# A helical minibinder against a TNFR-Cys domain protein

The starting design was a 63-residue minibinder, with two helices joined by a loop, set against a TNFR-Cys domain-containing protein from Mugilogobius chulae.

Target sequence: MSMRSLPHCGHQVLHGGLGSRCVPCENGTYMDKPNGELKCLLCSVCHSGRGLTQLQPCTSKANTICGARSGFFCQNFRESSASCEVAQKHSSCSPGQRVQKPGTSSSDTECEDCPEGYFSPAGFNCTAWTVCPEAHLEVRPGTKQEDVVCGGGGAGSRSHFI

Starting design: QNQQQSKEERAEMLRRKMEKAERQLKRLKKHGKDLSPEVMEYYKKDYEEQKKIYEEFMKENNQ

The predicted pose of the binder on its target:
């Protein structure tokens, strides 16, 4: 028979006439404050579907601490628990852009367009267009995504104008 | 010039992000005595990444 459970805690002093009693919280629960709390709290779960990973497991005295997964950044940080509540995947940059600021666990990737005269085929870094030699014709003009294509050296025919 | 002013604004934004991460780390060190070394390393890594980003931007744009 179970009458009434004593409050669970890591270290709790009960008020009243029969002295102090403190028991460890059961698995899956914790108490992170001394004194005054009557009931252990449920441990948080770091859901991978919210972009989270476990930094520290729950113990009887401390809740779970979640951080952003690798490749994610924290959108909602709860400072009181030092834990992230939701994280979002880092943005990728498109061809024609470069990574101006790489993503971190607290901030997203920032991208910027390549400057004129440069291209970025993979969206990571900008490279200057090739400068065709004087004897070669520009077969295809450069874009932000692709380099200039030069004609072959020698007596080849022109292929196309733009 | 607009390009110089934009670089200065970005430098300030990056500096503020680095400083925010530093203050967070300092607060956790003072008030988070029960945090594991792994948790502290995670937040230290974030500060170091923000600092590296700021320092690399300043190096690239030091004229």
């Amino acid at each position: 028979m179970s009458m009434r459970s004593l409050p669970h805690c890591g270290h709790q002093v009960l008020h009243g006439g029969l002295g102090s009693r403190c028991v460890p919280c059961e698995n899956g629960t914790y108490m992170d404050k001394p004194n005054g709390e009557l009931k252990c709290l449920l441990c948080s779960v770091c859901h991978s579907g919210r972009g989270l990973t476990q930094l520290q497991p729950c113990t009887s005295k401390a809740n779970t601490i979640c951080g952003a997964r690798s490749g994610f950044f924290c959108q909602n940080f709860r400072e009181s628990s030092a834990s992230c509540e939701v994280a979002q995947k880092h943005s990728s940059c498109s061809p024609g852009q470069r990574v101006q600021k790489p993503g971190t666990s607290s901030s997203d990737t920032e991208c910027e367009d390549c400057p004129e005269g440069y291209f970025s085929p993979a969206g990571f870094n900008c490279t200057a267009w090739t400068v065709c030699p004087e004897a070669h014709l520009e077969v295809r003009p450069g874009t932000k995504q692709e380099d200039v294509v030069c004609g072959g050296g020698g007596a080849g025919s022109r292929s196309h104008f733009i | 010039q607009n390009q110089q002013q934009s670089k200065e604004e970005r430098a300030e934004m990056l500096r503020r992000k680095m400083e925010k991460a530093e203050r967070q780390l300092k607060r956790l060190k003072k008030h988070g005595k029960d945090l594991s070394p792994e948790v502290m390393e995670y937040y230290k890594k974030d500060y170091e990444e923000q600092k590296k980003i700021y320092e690399e931007f300043m190096k690239e744009n030091n004229q």

The binder's first helix ran past the target's Gln100, Lys101, Glu110, Phe77 and Glu79, and its loop hydrogen-bonded to the target's Gln56. The second helix stretched from the target's Leu55 and Ile65 to a polar loop spanning Thr104 to Ser107. All structures and effects described here were predicted by computation and judged at the interface, not measured. Each mutant was built on, and compared with, the best design so far, which we call the working design.

1. The first mutation was Val39→Ile, in the binder's second helix, where valine nestled against the target's Leu55, Gln56 and Ile65. The modelled interface deteriorated sharply, and the binder could no longer be placed reliably. Isoleucine adds just one methylene group, which suggests a site with little room to spare.

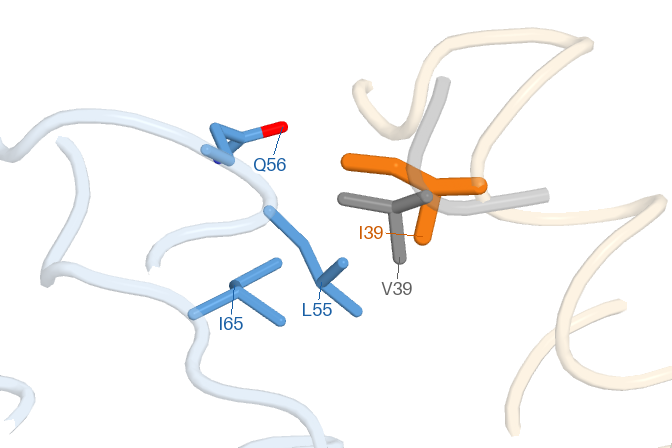
Val39→Ile beside the target's Leu55, Gln56 and Ile65, with the old side chain gray, the new one orange and target residues blue. These views use one predicted model apiece and draw its polar contacts as dashes; the text follows the consensus of the predictions, so the two can differ.

2. Next came Gln3→Lys with Tyr43→Phe. Gln3 had no lasting contact, while Tyr43 lay against the target's Phe77 and Ala82 and hydrogen-bonded to the Ala82 backbone. The modelled interface improved, and this became the working design. Phe43 kept the packing without the hydrogen bond, and the binder's Ser36 settled against the target's Gln56. Lys3 stayed clear, so a plain ring suiting this nonpolar patch is the likelier explanation, though neither mutation was tested alone.

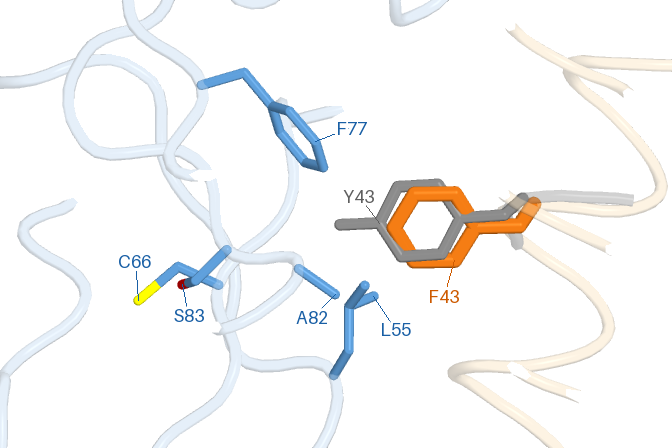
Tyr43→Phe with the target's Leu55, Phe77 and Ala82.

3. This mutant combined Gln1→Ser, Gln24→Arg and Gln50→His. Gln1 was free of the target, Gln24 rested on its Phe77, and Gln50 hydrogen-bonded to its Thr104, Ser106 and Ser107. The modelled interface improved, and all three were carried forward. Arg24 kept Phe77 and added a salt bridge to Glu79. His50 gave up Ser107 but retained the other bonds and leaned against Thr104, while the binder's Asp46 gained a bond to the Ser106 backbone. Either the new charge pair or the snugger fit may have helped.

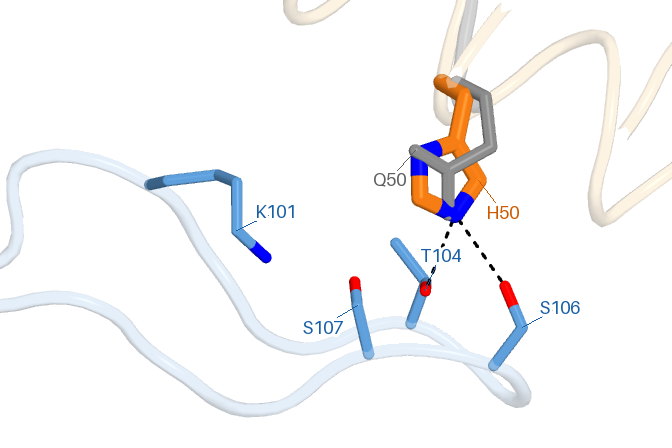
Gln50→His near the target's Thr104, Ser106 and Ser107.

4. Tyr42→Lys was paired with Ile53→Gln. The tyrosine contacted the target's Leu55, Gly67 and Ser105 and hydrogen-bonded to the backbone of Ala68, while the isoleucine covered its Lys101 and Pro102. The modelled interface deteriorated badly, leaving no dependable arrangement. Both mutations swapped a good packing surface for a flexible polar chain, so either could have been responsible.

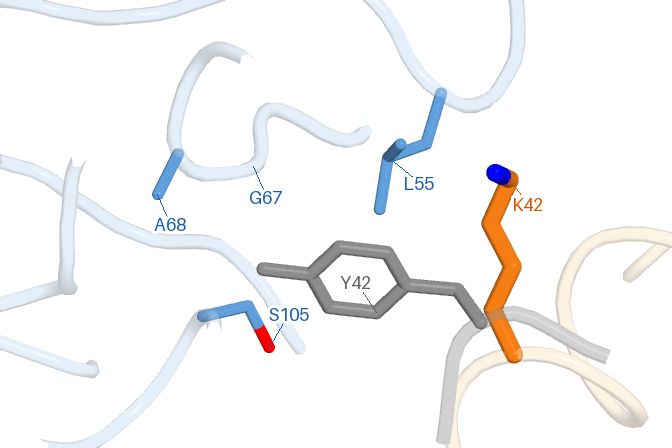
Tyr42→Lys among the target's Leu55, Gly67, Ala68 and Ser105.

5. Arg24→Met, Leu28→Val and Phe43→Met all altered one patch. Arg24 engaged the target's Phe77 and Glu79, Leu28 grazed its Ala82, and Phe43 met both Phe77 and Ala82. A large deterioration of the modelled interface followed. Met24 touched the same neighbors but could form no salt bridge, Val28 remained marginal, and Met43 lost Ala82. The binder's Val39 also slipped off Gln56. Methionine may fill the space less well than a ring, but the causes could not be separated.

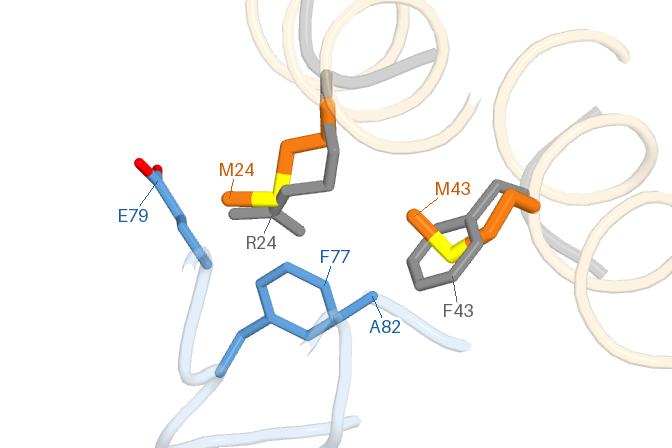
Arg24→Met and Phe43→Met with the target's Phe77, Glu79 and Ala82.

6. Met40→Ile and Lys52→Ala changed second-helix residues that had no consistent contact with the target. The modelled interface was essentially unchanged, and the working design stood. The replacements made no contact either, which probably explains the tolerance, although the binder's Leu28 now rested on the target's Ala82.

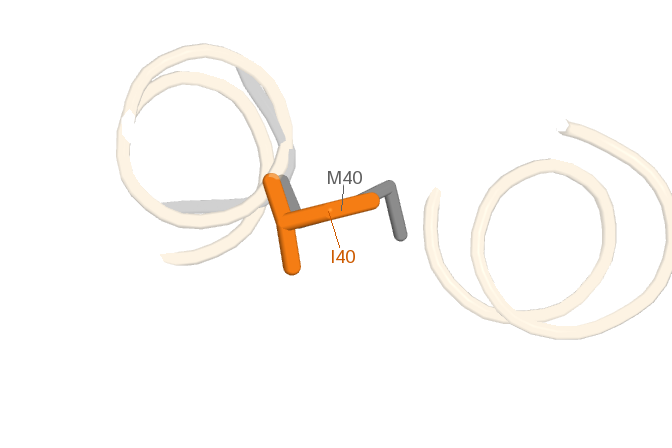
Met40→Ile, with no target residue near enough to be drawn.

7. Arg10→Lys was tried alone. In the working design, this first-helix arginine lay along the target's Gln100, hydrogen-bonded to it and formed a salt bridge with Glu110. The modelled interface held level, and arginine was retained. Lysine still lay against Gln100 but paired with Glu112, so one charge pair apparently stood in for another.

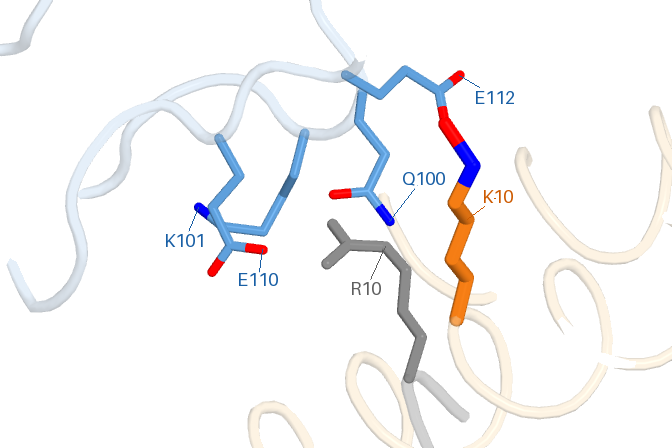
Arg10→Lys near the target's Gln100, Glu110 and Glu112.

8. Met13→Trp, Lys17→His and Tyr42→Gln came together. Met13 brushed the target's Glu110, Lys17 formed a salt bridge with it, and Tyr42 occupied its site by Leu55 and Gly67. The modelled interface deteriorated severely, with no trustworthy placement. Losing the tyrosine ring was again a plausible cause, though the bulky tryptophan or the histidine could have contributed.

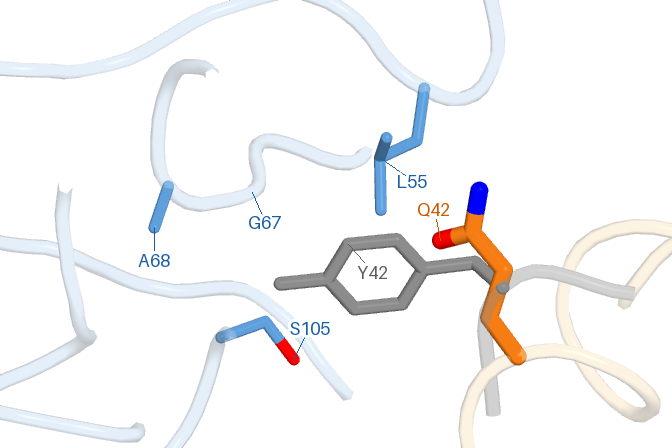
Tyr42→Gln beside the target's Leu55, Gly67, Ala68 and Ser105.

9. His50→Leu and Ile53→Asp replaced the histidine bonded to the target's Thr104 and Ser106 and the isoleucine lying over its Lys101 and Pro102. Here the modelled interface deteriorated greatly. Leu50 only skimmed Ser106 and Ser107, and the binder's Asp46 lost its bonds to Ser105 and the Ser106 backbone. Asp53 did form a salt bridge with Lys101, but that apparently could not repay the lost packing and hydrogen bonds.

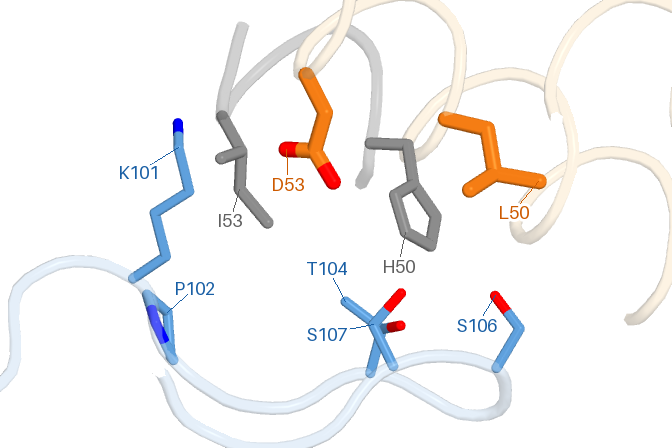
His50→Leu and Ile53→Asp with the target's Lys101, Pro102, Thr104 and Ser106.

10. The next mutant carried Arg10→Asn, Leu14→Tyr and Val39→Gln. Arg10 engaged the target's Gln100 and Glu110, Leu14 lightly touched its Lys101, and Val39 sat against its Leu55, Gln56 and Ile65. The modelled interface deteriorated so far that the binder's position became uncertain. A longer, polar residue at 39 may have been enough, given the first mutant, but the other mutations clouded the verdict.

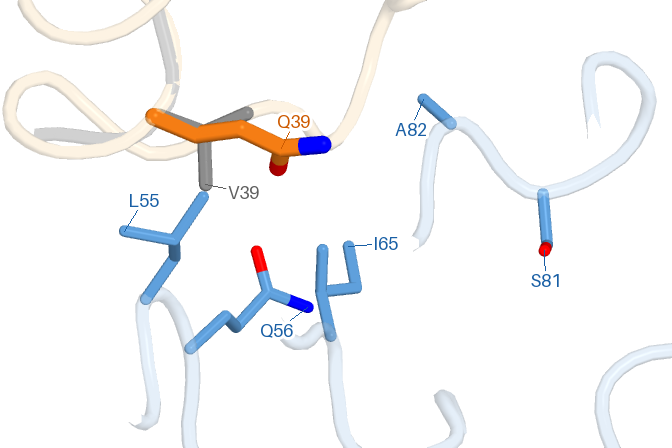
Val39→Gln with the target's Leu55, Gln56 and Ile65.

11. Lys17→Arg and Tyr42→Met changed the binder's salt-bridge partner for Glu110 and the ring bonded to the target's Ala68 backbone. The result was a steep deterioration of the modelled interface, with no credible docking. Arginine preserves the charge, so suspicion fell on methionine, which is hydrophobic but offers neither a flat face nor a hydroxyl.

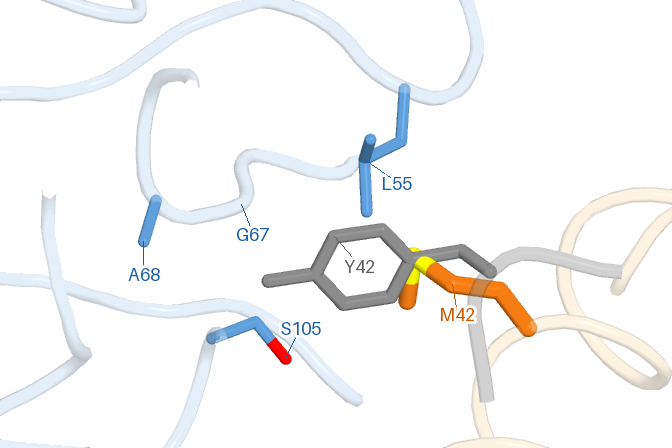
Tyr42→Met near the target's Leu55, Gly67, Ala68 and Ser105.

12. Arg24→Gln was combined with Glu38→Phe and Glu49→Phe. Arg24 contacted the target's Phe77 and Glu79, while the glutamates just reached its Leu55 and Thr104, respectively. The modelled interface deteriorated drastically, and no reliable complex emerged. Gln24 had been accommodated in the starting design, so the large rings at the interface rim were the likelier trouble.

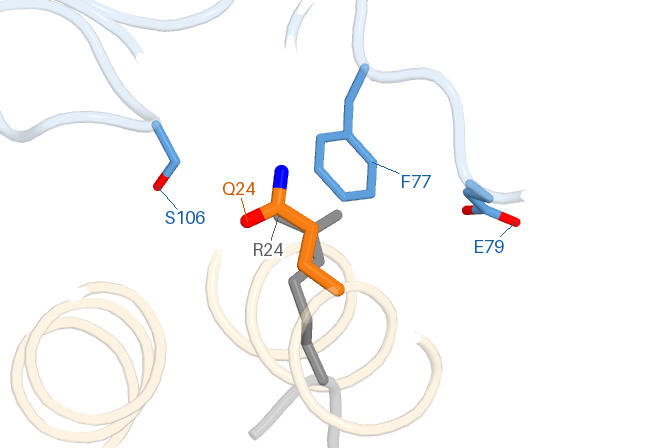
Arg24→Gln with the target's Phe77, Glu79 and Ser106.

13. Val39→Met and Glu49→Met replaced the valine seated by the target's Leu55, Gln56 and Ile65 and the glutamate at the edge of its Thr104. The modelled interface deteriorated heavily, and the binding arrangement was left unresolved. As with isoleucine, being hydrophobic seemed not to excuse extra size at 39, though Met49 could have played a part.

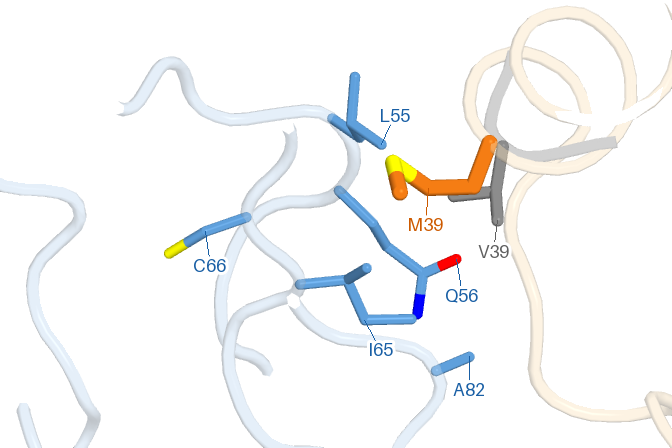
Val39→Met, laid onto the earlier design's pose, beside the target's Leu55, Gln56 and Ile65.

14. Tyr42→Val and His50→Thr shortened two second-helix residues, which hydrogen-bonded to the target's Ala68 backbone and to its Thr104 and Ser106, respectively. Again the modelled interface deteriorated sharply, without a convincing placement. The short, branched side chains probably could not span the same gaps, and they also favor helices only weakly.

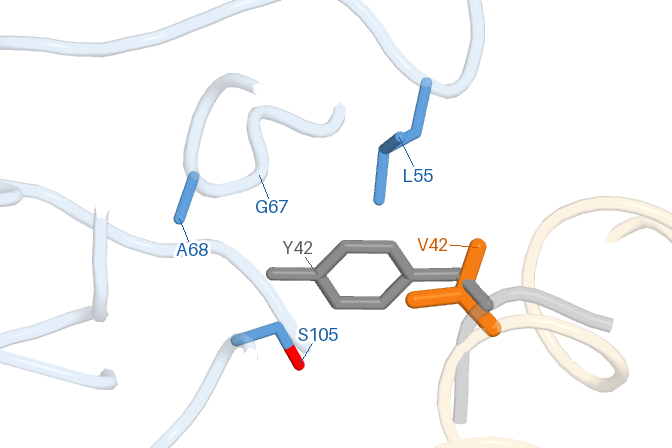
Tyr42→Val among the target's Leu55, Gly67, Ala68 and Ser105.

15. Phe57→Leu altered a residue late in the binder's second helix that had no persistent target contact. The modelled interface stayed much as it was, and the mutation was not kept. Leucine was equally uninvolved. The binder's Arg10 lost its salt bridge to Glu110 at no evident cost, hinting that this pair mattered little.

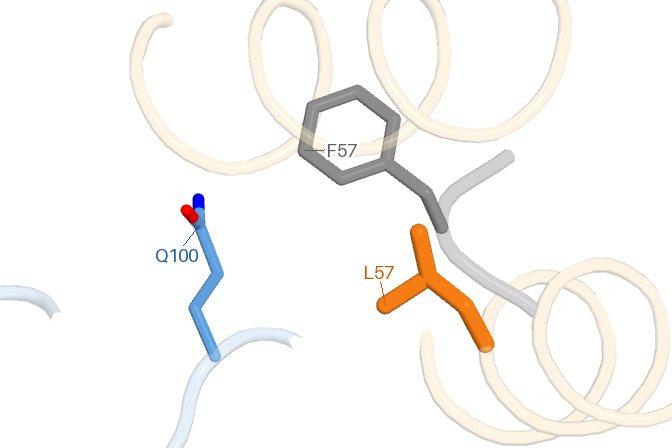
Phe57→Leu with the target's Gln100.

16. Lys17→Glu and Arg24→His changed the binder's partners in salt bridges to the target's Glu110 and Glu79, with Arg24 also resting on Phe77. The modelled interface showed no real change, and the working design remained. Both bridges were gone, and Glu17 even sat near the like-charged Glu110, while His24 kept Phe77. These charge pairs therefore seemed dispensable, shifting suspicion in mutants 5, 8 and 11 toward their other mutations.

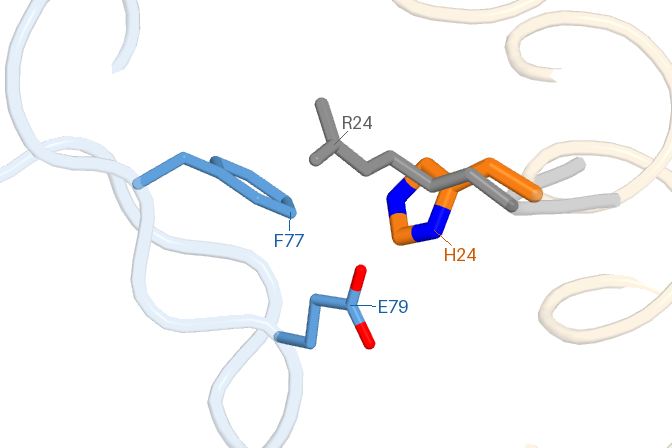
Arg24→His beside the target's Phe77 and Glu79.

17. Asp46→Ser, on its own, replaced a carboxylate that hydrogen-bonded to the target's Ser105 and Ser106, including the Ser106 backbone. The modelled interface deteriorated substantially. Serine held only Ser105, and the binder's Tyr42 lost its contact with that residue. Aspartate's reach and branched acceptor group probably secure this hydroxyl-rich loop in a way that a lone hydroxyl cannot.

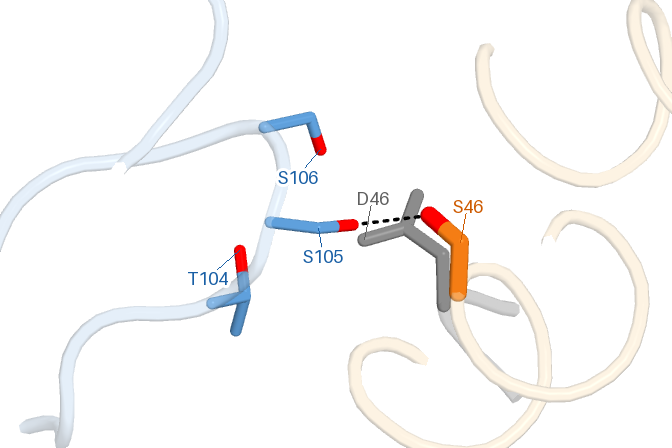
Asp46→Ser with the target's Thr104, Ser105 and Ser106.

18. Arg10→Tyr returned to the binder position that contacted the target's Gln100 and Glu110. The modelled interface improved, and this became the working design. Tyrosine lay against both residues and hydrogen-bonded to Glu110, while the binder's Glu60 gained a salt bridge with the target's Arg98. Since lysine had merely matched arginine, a broad ring with a polar tip seemed more useful here than positive charge.

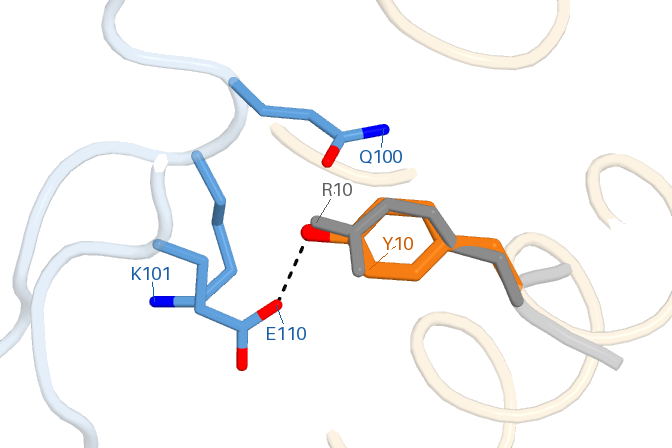
Arg10→Tyr near the target's Gln100, Lys101 and Glu110.

19. Glu38→Ile, Val39→Glu and His50→Phe were made together. Glu38 skirted the target's Leu55, Val39 sat against its Leu55, Gln56 and Ile65, and His50 bonded to its Thr104 and Ser106. The modelled interface deteriorated profoundly, and no secure placement was found. A charge in the valine's largely nonpolar site and a ring unable to hydrogen-bond to the loop were both plausible causes.

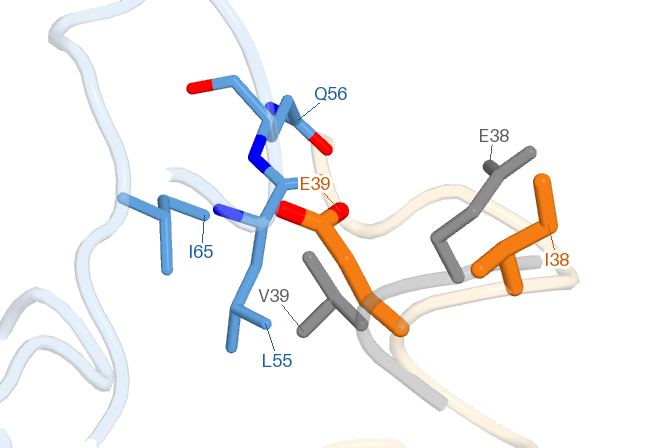
Val39→Glu and Glu38→Ile, laid onto the earlier design's pose, with the target's Leu55, Gln56 and Ile65.

The best design overall was mutant 18, carrying Gln1→Ser, Gln3→Lys, Arg10→Tyr, Gln24→Arg, Tyr43→Phe and Gln50→His. Its interface was confidently modelled and greatly improved over the start.

Final design: SNKQQSKEEYAEMLRRKMEKAERRLKRLKKHGKDLSPEVMEYFKKDYEEHKKIYEEFMKENNQ

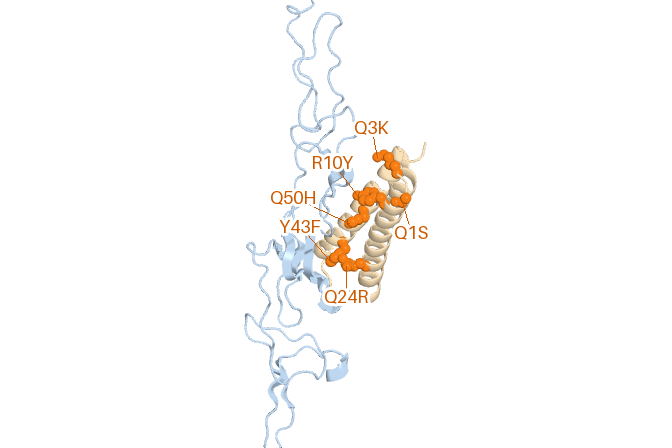
The final complex, with the target pale blue, the binder pale orange and side chains that differ from the start as orange spheres.

So what did this target want? The predictions favored a closely fitted second helix: a small valine at binder position 39 against the target's Leu55 and Ile65, tyrosine at 42 reaching the Ala68 backbone, and phenylalanine at 43 over Phe77 and Ala82. The target's Thr104 to Ser107 loop was best served by hydrogen bonds from aspartate at 46 and histidine at 50, with isoleucine at 53 covering Lys101 and Pro102. On the first helix, the predictions favored tyrosine at 10 and accepted arginine or histidine at 24 against Phe77, while the salt bridges from 17 and 24 appeared optional.

They argued against enlarging Val39, shortening Asp46, removing the ring at 42 or 43, making 50 nonpolar or 53 polar, and adding bulky hydrophobic groups at the rim positions 38 and 49. The evidence was cleanest at 10, 39 and 46, where mutations were tested singly, and the rest was inferred from combinations.